Fitting a minibinder to a bacterial phosphatase-like protein

An aspartate in a loop of the target, a protein phosphatase 2C-like protein from Gammaproteobacteria, gathers with other aspartates into an acidic cluster. Nearby lie a loop of mixed polar and hydrophobic residues and a helix bearing leucines.

The target sequence is: MNDTAPILVASRTDTGHVRSHNEDAIGNDPHLGVVVLADGMGGYSSGEVASQIAVNTILDELQRVLPGLNPGELDPELGYTRQTMAVREAILRANHKIYQAAQQDTRHAGMGTTLVMAAFHGNQVTIAHVGDSRLYRMRDRRLEQLTTDHTLIQELVDHGYYNREEARTAQNKNLVTRALGIEPSVAVDVLEGLALPGDVYLLCSDGLNDMIDDSTIERTLLEAAPDIEAAAERLVERALNSGGRDNVSVVLTRVLDTHPKDLPWYKRITKILKRS

The 68-residue starting binder is: MTFEEITSRMTKKELYETFVSLARDLGIIHKGGEEEFLEDMEKVRKFPREEIKKQVLVMLFVIERANQ

Co-folded model of the target and the binder:
């Protein structure tokens, strides 16, 4: 197995112009190939507590579990990779910890957080989310949202009751249908896919996508390419300049070409073996 | 009866009360907290009847999907 970092990471978070506290949390471990973003919610700064529990729990669990796995190996009963199973379990542990913390302190009653994350190994990626924080992929100069928001408005869109314009202007668009910490259990959406060298993945809280549209996000990534540090900085600046109404957080990754078969020494060995 | 048939027979008041009950049963929350949730409930109460019905139907579909 290749032990070099599979991704580069750049991130930015900002309280914004309106909120008094930043209740977003971000975390990453580039060598493990993990990036995490949580958008906290609740009174008495409880959202900050919830989002930080989520990020810390997930990173701690995956740092413990992933090095001992063959991440591409399939679970024989469920058909997901071992990596995907570990990601899902880490999220369920985070849900439990937030729920217990909320039950133990009435000031934290009702606290919760969204979660969006990715785990990269080799040419594979696991994407998981709960809530309305998003993950986008830039590939071949095209931006695509890979997550589907867990909101009442998104359900109205999916059932054909709302179009995109009605969804963007809805007066009750802040009603989320899933979050960590609200109930003892939660349904986690998972997606497995290929991560190709040069892919850029963007994780964001809704403070980004409520302020700037997908075409602006795409243009910003293209203008800054391949510099993901500059891209992260510009995305947050554009959200702030467009109002900065909420906490805004972004995590960008660029998938590295660390596959052994592409290394010069590997190609040379392959030529030697074929000369037999 | 279908969810459409049931909801078509409900008054606006009954639809609103059902919306609030379903939101609580489904664990739907407002990102800004409980006070903002209650403010959003007041906005929904003022929606046209047909709009409240759409939102109740969607929540019923969510429940149906979860029950497998």
């Amino acid at each position: 197995m290749n032990d070099t970092a599979p991704i580069l990471v750049a991130s930015r978070t900002d309280t914004g112009h309106v909120r008094s506290h930043n209740e977003d949390a971000i975390g990453n471990d580039p060598h493990l190939g993990v990036v995490v973003l949580a958008d906290g919610m609740g009174g008495y700064s409880s959202g900050e507590v919830a989002s930080q529990i989520a990020v810390n729990t997930i990173l701690d669990e995956l740092q413990r579990v992933l090095p001992g796995l063959n991440p591409g190996e399939l679970d024989p009963e469920l058909g997901y990779t071992r990596q995907t199973m570990a990601v899902r379990e880490a999220i369920l542990r985070a849900n439990h910890k937030i729920y217990q913390a909320a039950q133990q302190d009435t000031r934290h009653a009702g606290m919760g957080t969204t979660l969006v994350m990715a785990a990269f190994h080799g040419n594979q990626v696991t994407i998981a989310h709960v809530g309305d924080s998003r993950l986008y992929r830039m590939r071949d100069r095209r931006l695509e949202q890979l997550t589907t928001d867990h909101t009442l408005i998104q359900e109205l869109v999916d059932h054909g009751y709302y179009n995109r314009e009605e969804a963007r202007t809805a007066q009750n668009k802040n009603l989320v249908t899933r979050a960590l910490g609200i109930e003892p259990s939660v349904a986690v959406d998972v997606l497995e896919g290929l991560a190709l060298p040069g892919d850029v993945y963007l994780l964001c809280s809704d403070g980004l996508n409520d302020m700037i549209d997908d075409s602006t996000i795409e243009r910003t990534l293209l203008e800054a390419a391949p510099d993901i540090e500059a891209a992260a900085e510009r995305l947050v600046e554009r959200a702030l300049n467009s109002g900065g109404r909420d906490n805004v957080s972004v995590v960008l990754t660029r998938v590295l070409d660390t596959h052994p078969k592409d290394l010069p020494w590997y190609k040379r060995i392959t030529k030697i073996l074929k000369r037999s | 009866m279908t969810f459409e048939e049931i909801t078509s027979r409900m008054t606006k008041k009954e639809l609103y009360e059902t919306f609030v009950s379903l939101a609580r049963d489904l664990g739907i929350i407002h990102k800004g907290g409980e006070e903002e949730f209650l403010e959003d409930m007041e906005k929904v109460r003022k929606f046209p009847r047909e709009e409240i019905k759409k939102q109740v139907l969607v929540m019923l579909f969510v429940i149906e999907r979860a029950n497998q």

All structures here are predicted, and every outcome is computed from them rather than measured. Each variant makes swaps in the parent sequence, the best binder so far. Residues numbered above 68 belong to the target, and lower numbers belong to the binder unless marked otherwise.

The first variant combines p.Thr7Val, away from the interface in helix 1, with p.Ile29Leu and p.Lys54Arg. Ile29, in the central loop between helices 2 and 3, touches the target's Met41 and Ile182 and pairs backbones with Val176; Lys54 in helix 4 rests on Tyr161. The set is predicted to be deleterious. Both positions keep their partners, so the cause is unclear, although Gln55 loses its hydrogen bond to Tyr162.

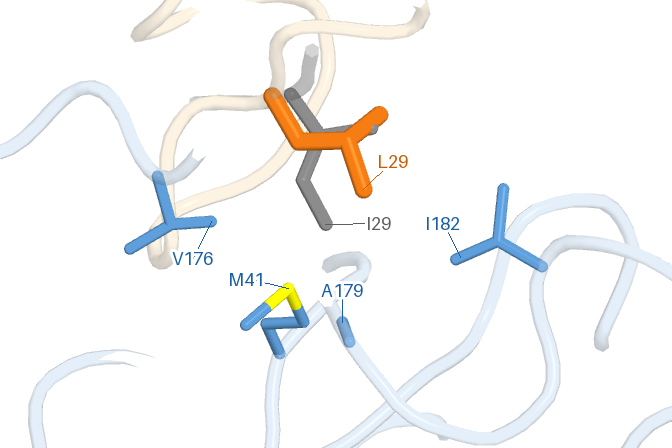
The p.Ile29Leu swap, old side chain gray and new orange, with the target's Met41, Val176, Ala179 and Ile182 in blue. Dashes in these pictures mark polar contacts in a single prediction; the description keeps to bonds found in a majority of the models.

Next, p.Phe19Val changes a helix 2 residue lying against Leu152, while p.Glu51Leu and p.Phe61Ser change helix 4 residues that hydrogen-bond to Tyr162 and touch His159, respectively. The prediction is strongly deleterious. The binder cannot be placed reliably, so its new contacts are unknown; losing aromatic surface and a polar anchor together may be too much.

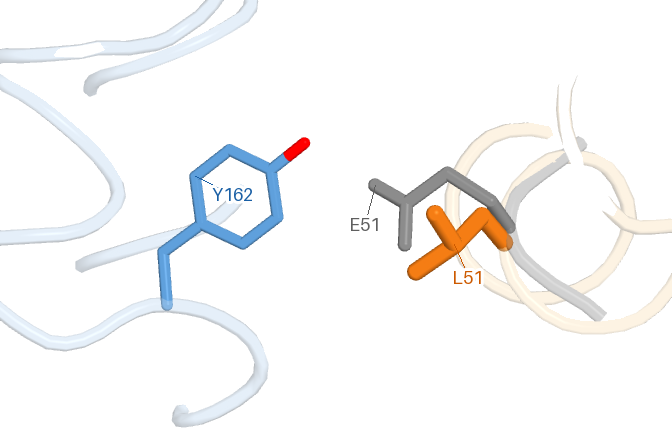
The p.Glu51Leu swap near target Tyr162, with the variant overlaid on the parent's pose.

Another variant joins p.Leu26Ile, p.Lys43Arg and p.Phe61Arg. Loop residue Leu26 grazes Thr177 and Glu183, Lys43 in helix 3 brushes Gln171, and Phe61 meets His159. These swaps are predicted to be highly deleterious. Arg61 still reaches His159 and Arg43 stays near Gln171, but Ile26 has no lasting contact and Asp40 leaves Asn172. Arginine may be a poor substitute for a ring beside the histidine.

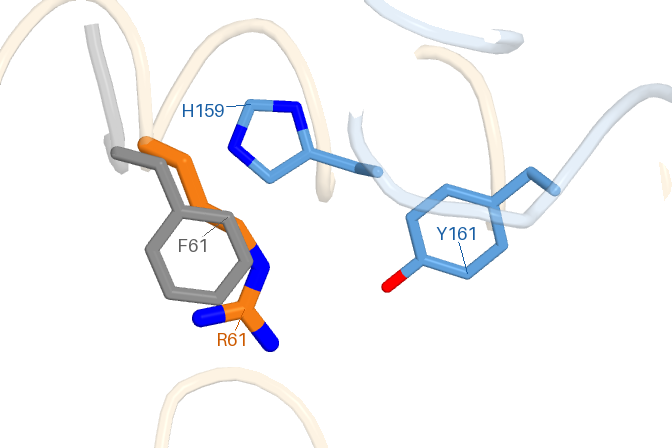
The p.Phe61Arg swap beside target His159 and Tyr161.

The lone swap p.Gly32His adds a side chain where the central loop makes no lasting contact. It is predicted to be neutral. His32 hydrogen-bonds to the target's Arg19 and Asp246, while the binder's Met41 leaves Leu175. The gains may merely offset that loss, and the parent sequence stays.

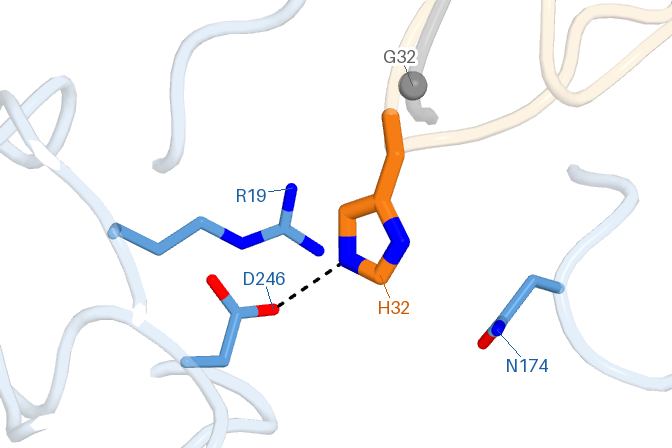
The p.Gly32His swap with target Arg19, Asn174 and Asp246.

The swaps p.Thr11Ser, in a loop, and p.Ala23Val, in helix 2, alter residues without steady partners, while p.Ile29Tyr replaces the side chain against the target's Met41 and Ile182. Together they are predicted to be beneficial, and all enter the parent sequence. Val23 and Phe19 now reach Leu175. Tyr29 keeps the backbone bond and spreads over Val176, Thr177, Arg178 and Ile182. Fuller coverage of this target loop is a plausible reason, though no swap is tested alone.

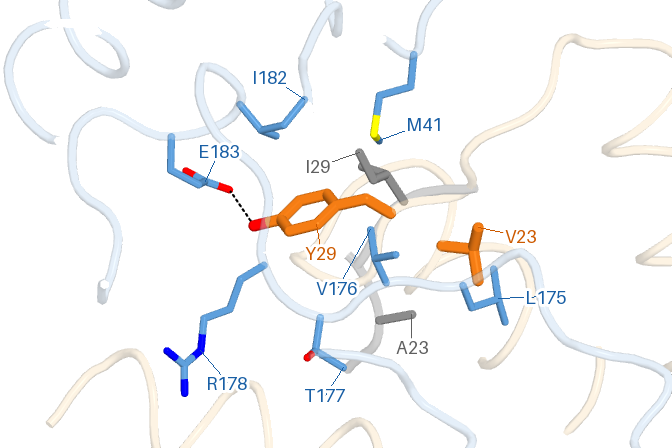
The p.Ile29Tyr and p.Ala23Val swaps with target residues including Leu175, Val176, Thr177, Arg178 and Ile182.

With p.Lys31Arg, the change falls on the central-loop lysine that forms salt bridges to Asp132 and Asp206 and a backbone hydrogen bond to Asn174. This swap is predicted to be strongly deleterious. Arg31 keeps the bridges and adds one to the target's Asp39, but the backbone bond disappears and Tyr29 no longer packs against Val176 and Thr177. Charge alone seems insufficient: the bulkier guanidinium group probably unseats the surrounding loop.

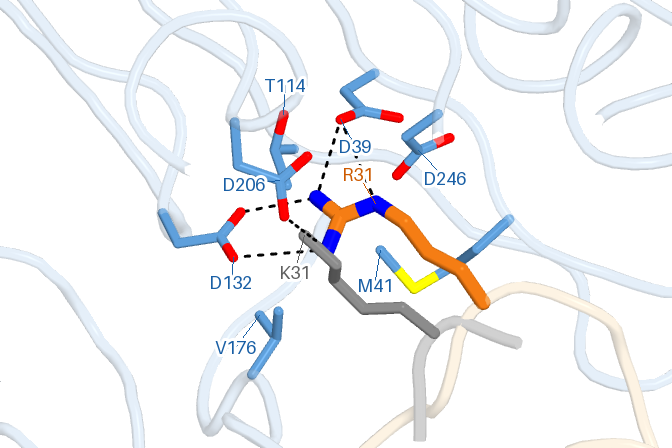
The p.Lys31Arg swap among target residues including Asp39, Met41, Asp132 and Asp206.

Next come p.Val44Thr, p.Gln55Leu and p.Val58Ile. Val44 in helix 3 skims Asn172; in helix 4, Gln55 hydrogen-bonds to Tyr162 and Asn172, and Val58 nestles among Leu152, Glu155, Leu156, His159 and Tyr161. The predicted effect is deleterious. Thr44 bonds to Asn172 and Ile58 keeps the same neighbours, but Leu55 makes only glancing contact. The missing glutamine amide is a likely contributor.

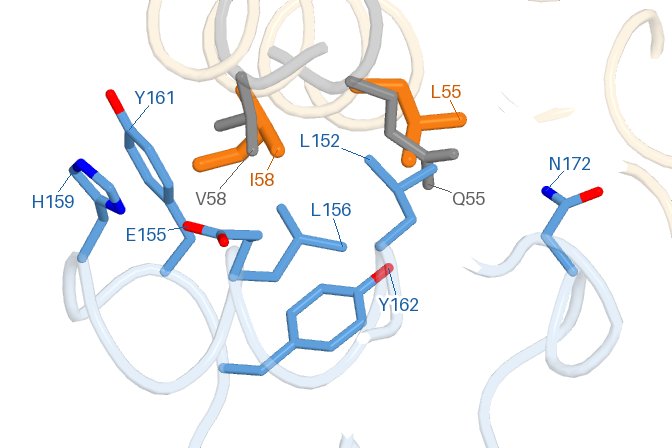
The p.Val58Ile and p.Gln55Leu swaps with target residues including Leu152, Leu156, Tyr162 and Asn172.

A further variant combines p.Gly32His with p.Leu38Gln in helix 3 and p.Asn67Lys in helix 4, all at positions without steady target contact. It is predicted to be beneficial and becomes the parent sequence. His32 lies against the target's Arg19 and Asn174 and hydrogen-bonds to both, while Gln38 and Lys67 stay off the interface. Because histidine alone was neutral earlier, the gain may depend on its companions or on the changed background.

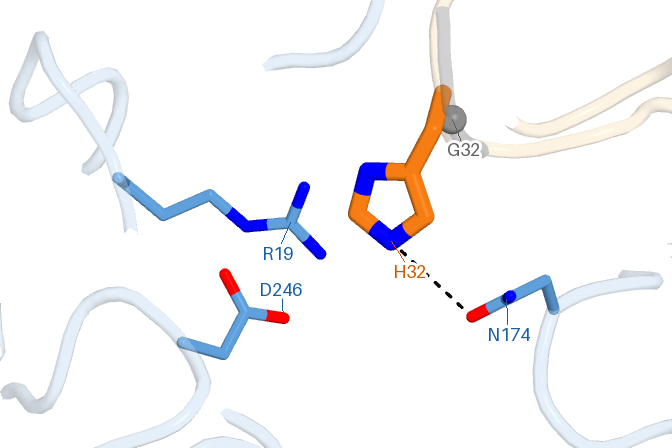
The p.Gly32His swap beside target Arg19, Asn174 and Asp246.

Helix 4 then receives p.Lys54Met, p.Gln55Trp and p.Val62Tyr. Lys54 touches Tyr161, Gln55 bonds to Tyr162 and Asn172, and Val62 meets Glu155 and Thr177. The combination is predicted to be markedly deleterious. Met54 keeps its partner, Trp55 bonds to Tyr162 but not Asn172, and Tyr62 bonds to the Thr177 backbone. These contacts hardly explain so large a decline, though the big rings may crowd the helix face.

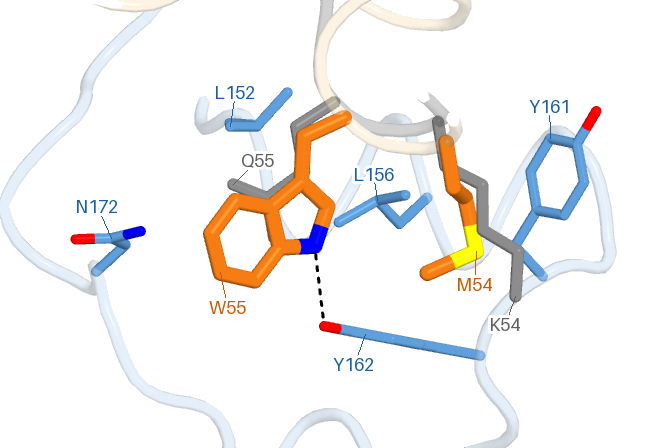
The p.Gln55Trp and p.Lys54Met swaps with target Leu152, Leu156, Tyr161, Tyr162 and Asn172.

In the variant with p.Ile28Leu, p.Glu51Asp and p.Lys54Arg, the old loop isoleucine grazes Leu175, Val176 and Thr177, Glu51 lies against and bonds to Tyr162, and Lys54 meets Tyr161. A strongly deleterious effect is predicted. Leu28 settles on Thr177, Arg54 stays on Tyr161, and Asp51 retains only the hydrogen bond. The shorter acid may cover the tyrosine less well, and altered branching at position 28 may disturb the loop.

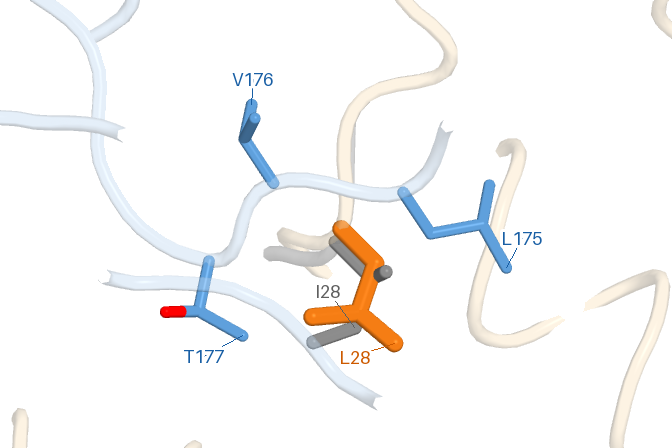
The p.Ile28Leu swap beside target Leu175, Val176 and Thr177.

The swaps p.Tyr29Leu, p.Gln38Leu and p.Gln55His follow. Tyr29 covers the target loop and bonds to Glu183, Gln38 has no partner, and Gln55 links Tyr162 and Asn172. This variant is predicted to be severely deleterious. Leu29 keeps the backbone bond but packs only against the target's Met41 and Ile182, His55 misses Tyr162, and Phe19 and Val23 leave Leu175. Reduced coverage of the loop probably contributes.

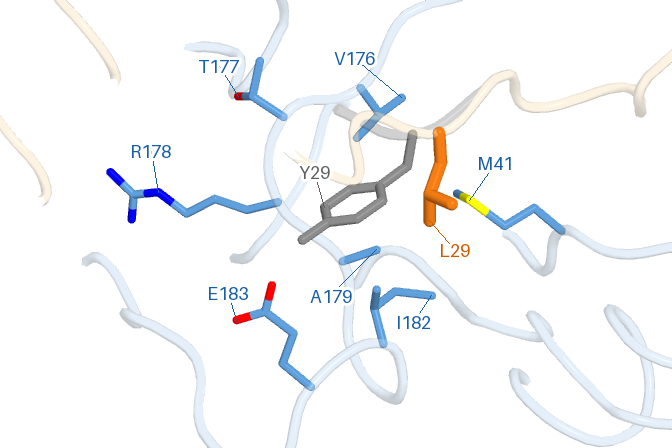
The p.Tyr29Leu swap with target residues including Met41, Val176, Arg178, Ile182 and Glu183.

Another set comprises p.Ile28Leu, p.Glu36Asp and p.Leu57Glu. Ile28 skims the target loop, Glu36 in helix 3 forms a salt bridge with the target's Arg19, and Leu57 in helix 4 brushes Tyr161. The result is predicted to be strongly deleterious. Leu28 meets Thr177, Asp36 keeps the bridge and Glu57 hydrogen-bonds to Tyr161, so the contacts offer no explanation. Leu28 recurs in poor variants, which makes it a suspect.

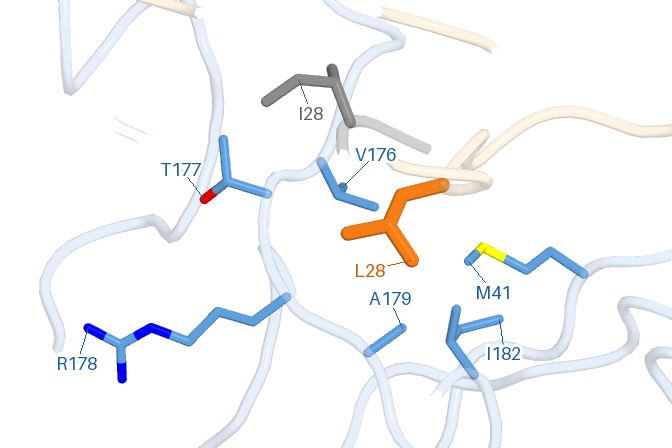
The p.Ile28Leu swap near target Val176, Thr177, Arg178 and Ile182, with the parent overlaid on the new pose.

Next, p.His32Trp, p.Phe47Thr and p.Gln55Trp replace the histidine bonded to the target's Arg19 and Asn174, a loop phenylalanine against Asn172, and the glutamine bonded to Tyr162 and Asn172. They are predicted to be deleterious. Trp32 keeps its neighbours without the hydrogen bonds, Thr47 bonds to Gln171, and Trp55 holds Tyr162 but not Asn172. Lys31 also loses its backbone bond to Asn174, suggesting a less well seated loop.

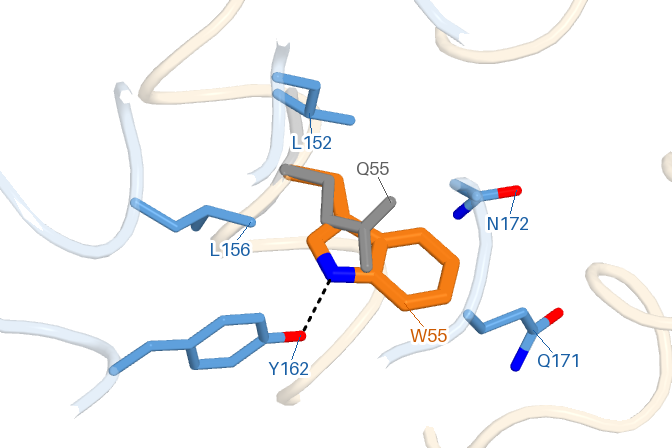
The p.Gln55Trp swap among target Leu152, Leu156, Tyr162, Gln171 and Asn172.

The variant with p.His32Tyr, p.Phe47Ser and p.Phe61Ser alters the same histidine and the rings touching Asn172 and His159. Its predicted effect is highly deleterious. Tyr32 packs without hydrogen bonding, Ser47 scarcely reaches Gln171, and Ser61 bonds to His159, while Phe19 and Val23 lose Leu175. Small hydroxyl groups probably cannot replace the surface that the phenylalanines bury.

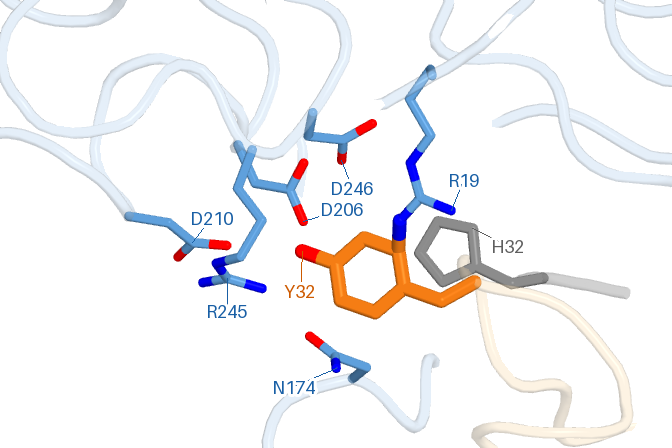
The p.His32Tyr swap with target residues including Arg19, Asn174 and Asp246.

Then p.Phe19His, p.His30Asn and p.Lys31Gln arrive together. Phe19 touches Leu175, His30 in the central loop lies on Asn174 and Leu175, and Lys31 engages the aspartate cluster. They are predicted to be strongly deleterious. His19 has no steady partner, Asn30 and Gln31 merely graze the target's Gly110 and Gly42, and Tyr29 loses its backbone bond. The loop appears to lose its anchorage, plausibly in part because glutamine lacks the charge.

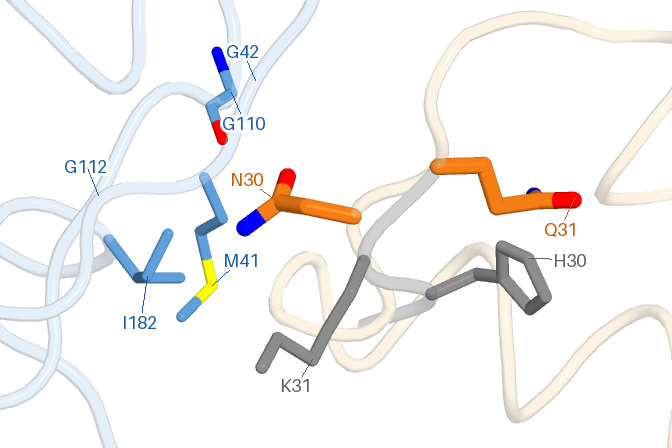
The p.Lys31Gln and p.His30Asn swaps near target Met41, Gly42 and Gly110, with the parent overlaid on the new pose.

The swaps p.Tyr29Phe, p.Lys31Leu and p.Phe47Asp change the tyrosine bonded to Val176 and Glu183, the lysine among the aspartates, and the ring on Asn172. The prediction is severely deleterious. The binder shifts, Phe29 and Leu31 make only faint contacts, and Asp47 forms a salt bridge with Lys173. Leucine's inability to pair with the acidic cluster is a likely cause, though the other swaps may share the blame.

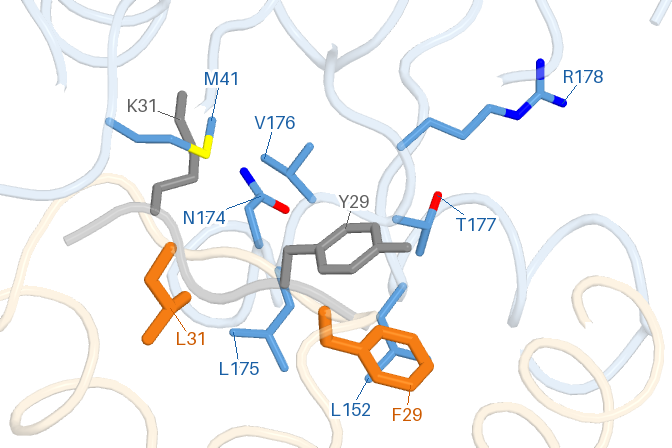
The p.Tyr29Phe and p.Lys31Leu swaps with target residues including Met41, Asn174, Leu175 and Val176.

The single swap p.Leu26Gly removes a loop side chain that has no lasting target contact in the parent sequence. It is predicted to be beneficial and is kept. Gly26 has no partner either, but Phe19 gains contact with Leu152. The effect is presumably indirect, with glycine perhaps easing the turn out of helix 2.

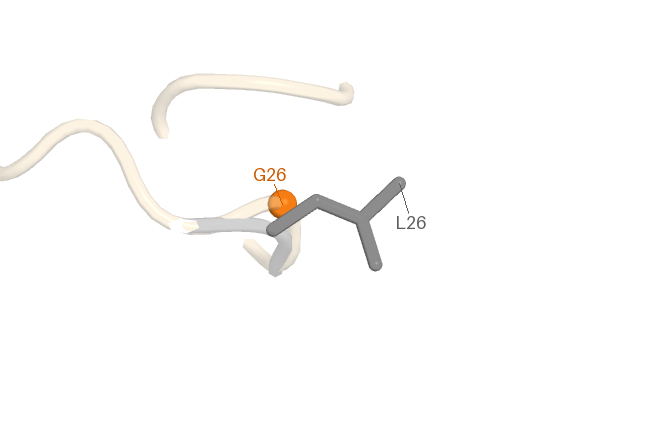
The p.Leu26Gly swap, with no target residue near enough to draw.

This last variant is the best overall and is predicted to bind far better than the start. It carries p.Thr11Ser, p.Ala23Val, p.Leu26Gly, p.Ile29Tyr, p.Gly32His, p.Leu38Gln and p.Asn67Lys.

Its sequence is: MTFEEITSRMSKKELYETFVSLVRDGGIYHKHGEEEFQEDMEKVRKFPREEIKKQVLVMLFVIERAKQ

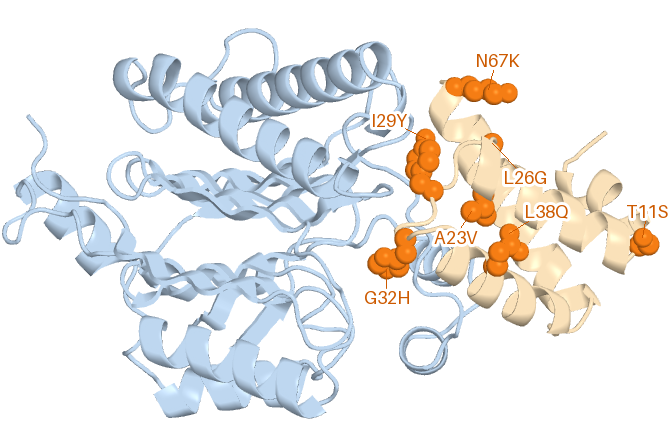
The final complex, target pale blue and binder pale orange, with side chains that differ from the start as orange spheres.

The predictions favor a binder whose central loop pairs backbones with the target's Asn174 and Val176 and places Lys31 among the aspartates. Around that lysine, they favor a broad, hydrogen-bonding tyrosine at 29, compact polar histidines at 30 and 32, and glycine at 26, with hydrophobic Phe19 and Val23 covering Leu175. Along helix 4, the favored pattern sets polar Glu51 and Gln55 against Tyr162, compact Val58 and Val62 against the target helix, and aromatic Phe61 against His159.

The clearest thing to avoid is replacing Lys31, even with arginine. The predictions also disfavor leucine at 28 or 29, larger rings at 32, substitutes for Glu51, Lys54 or Gln55, and loss of the phenylalanines at 19, 47 and 61, although those warnings rest on swaps made in combination.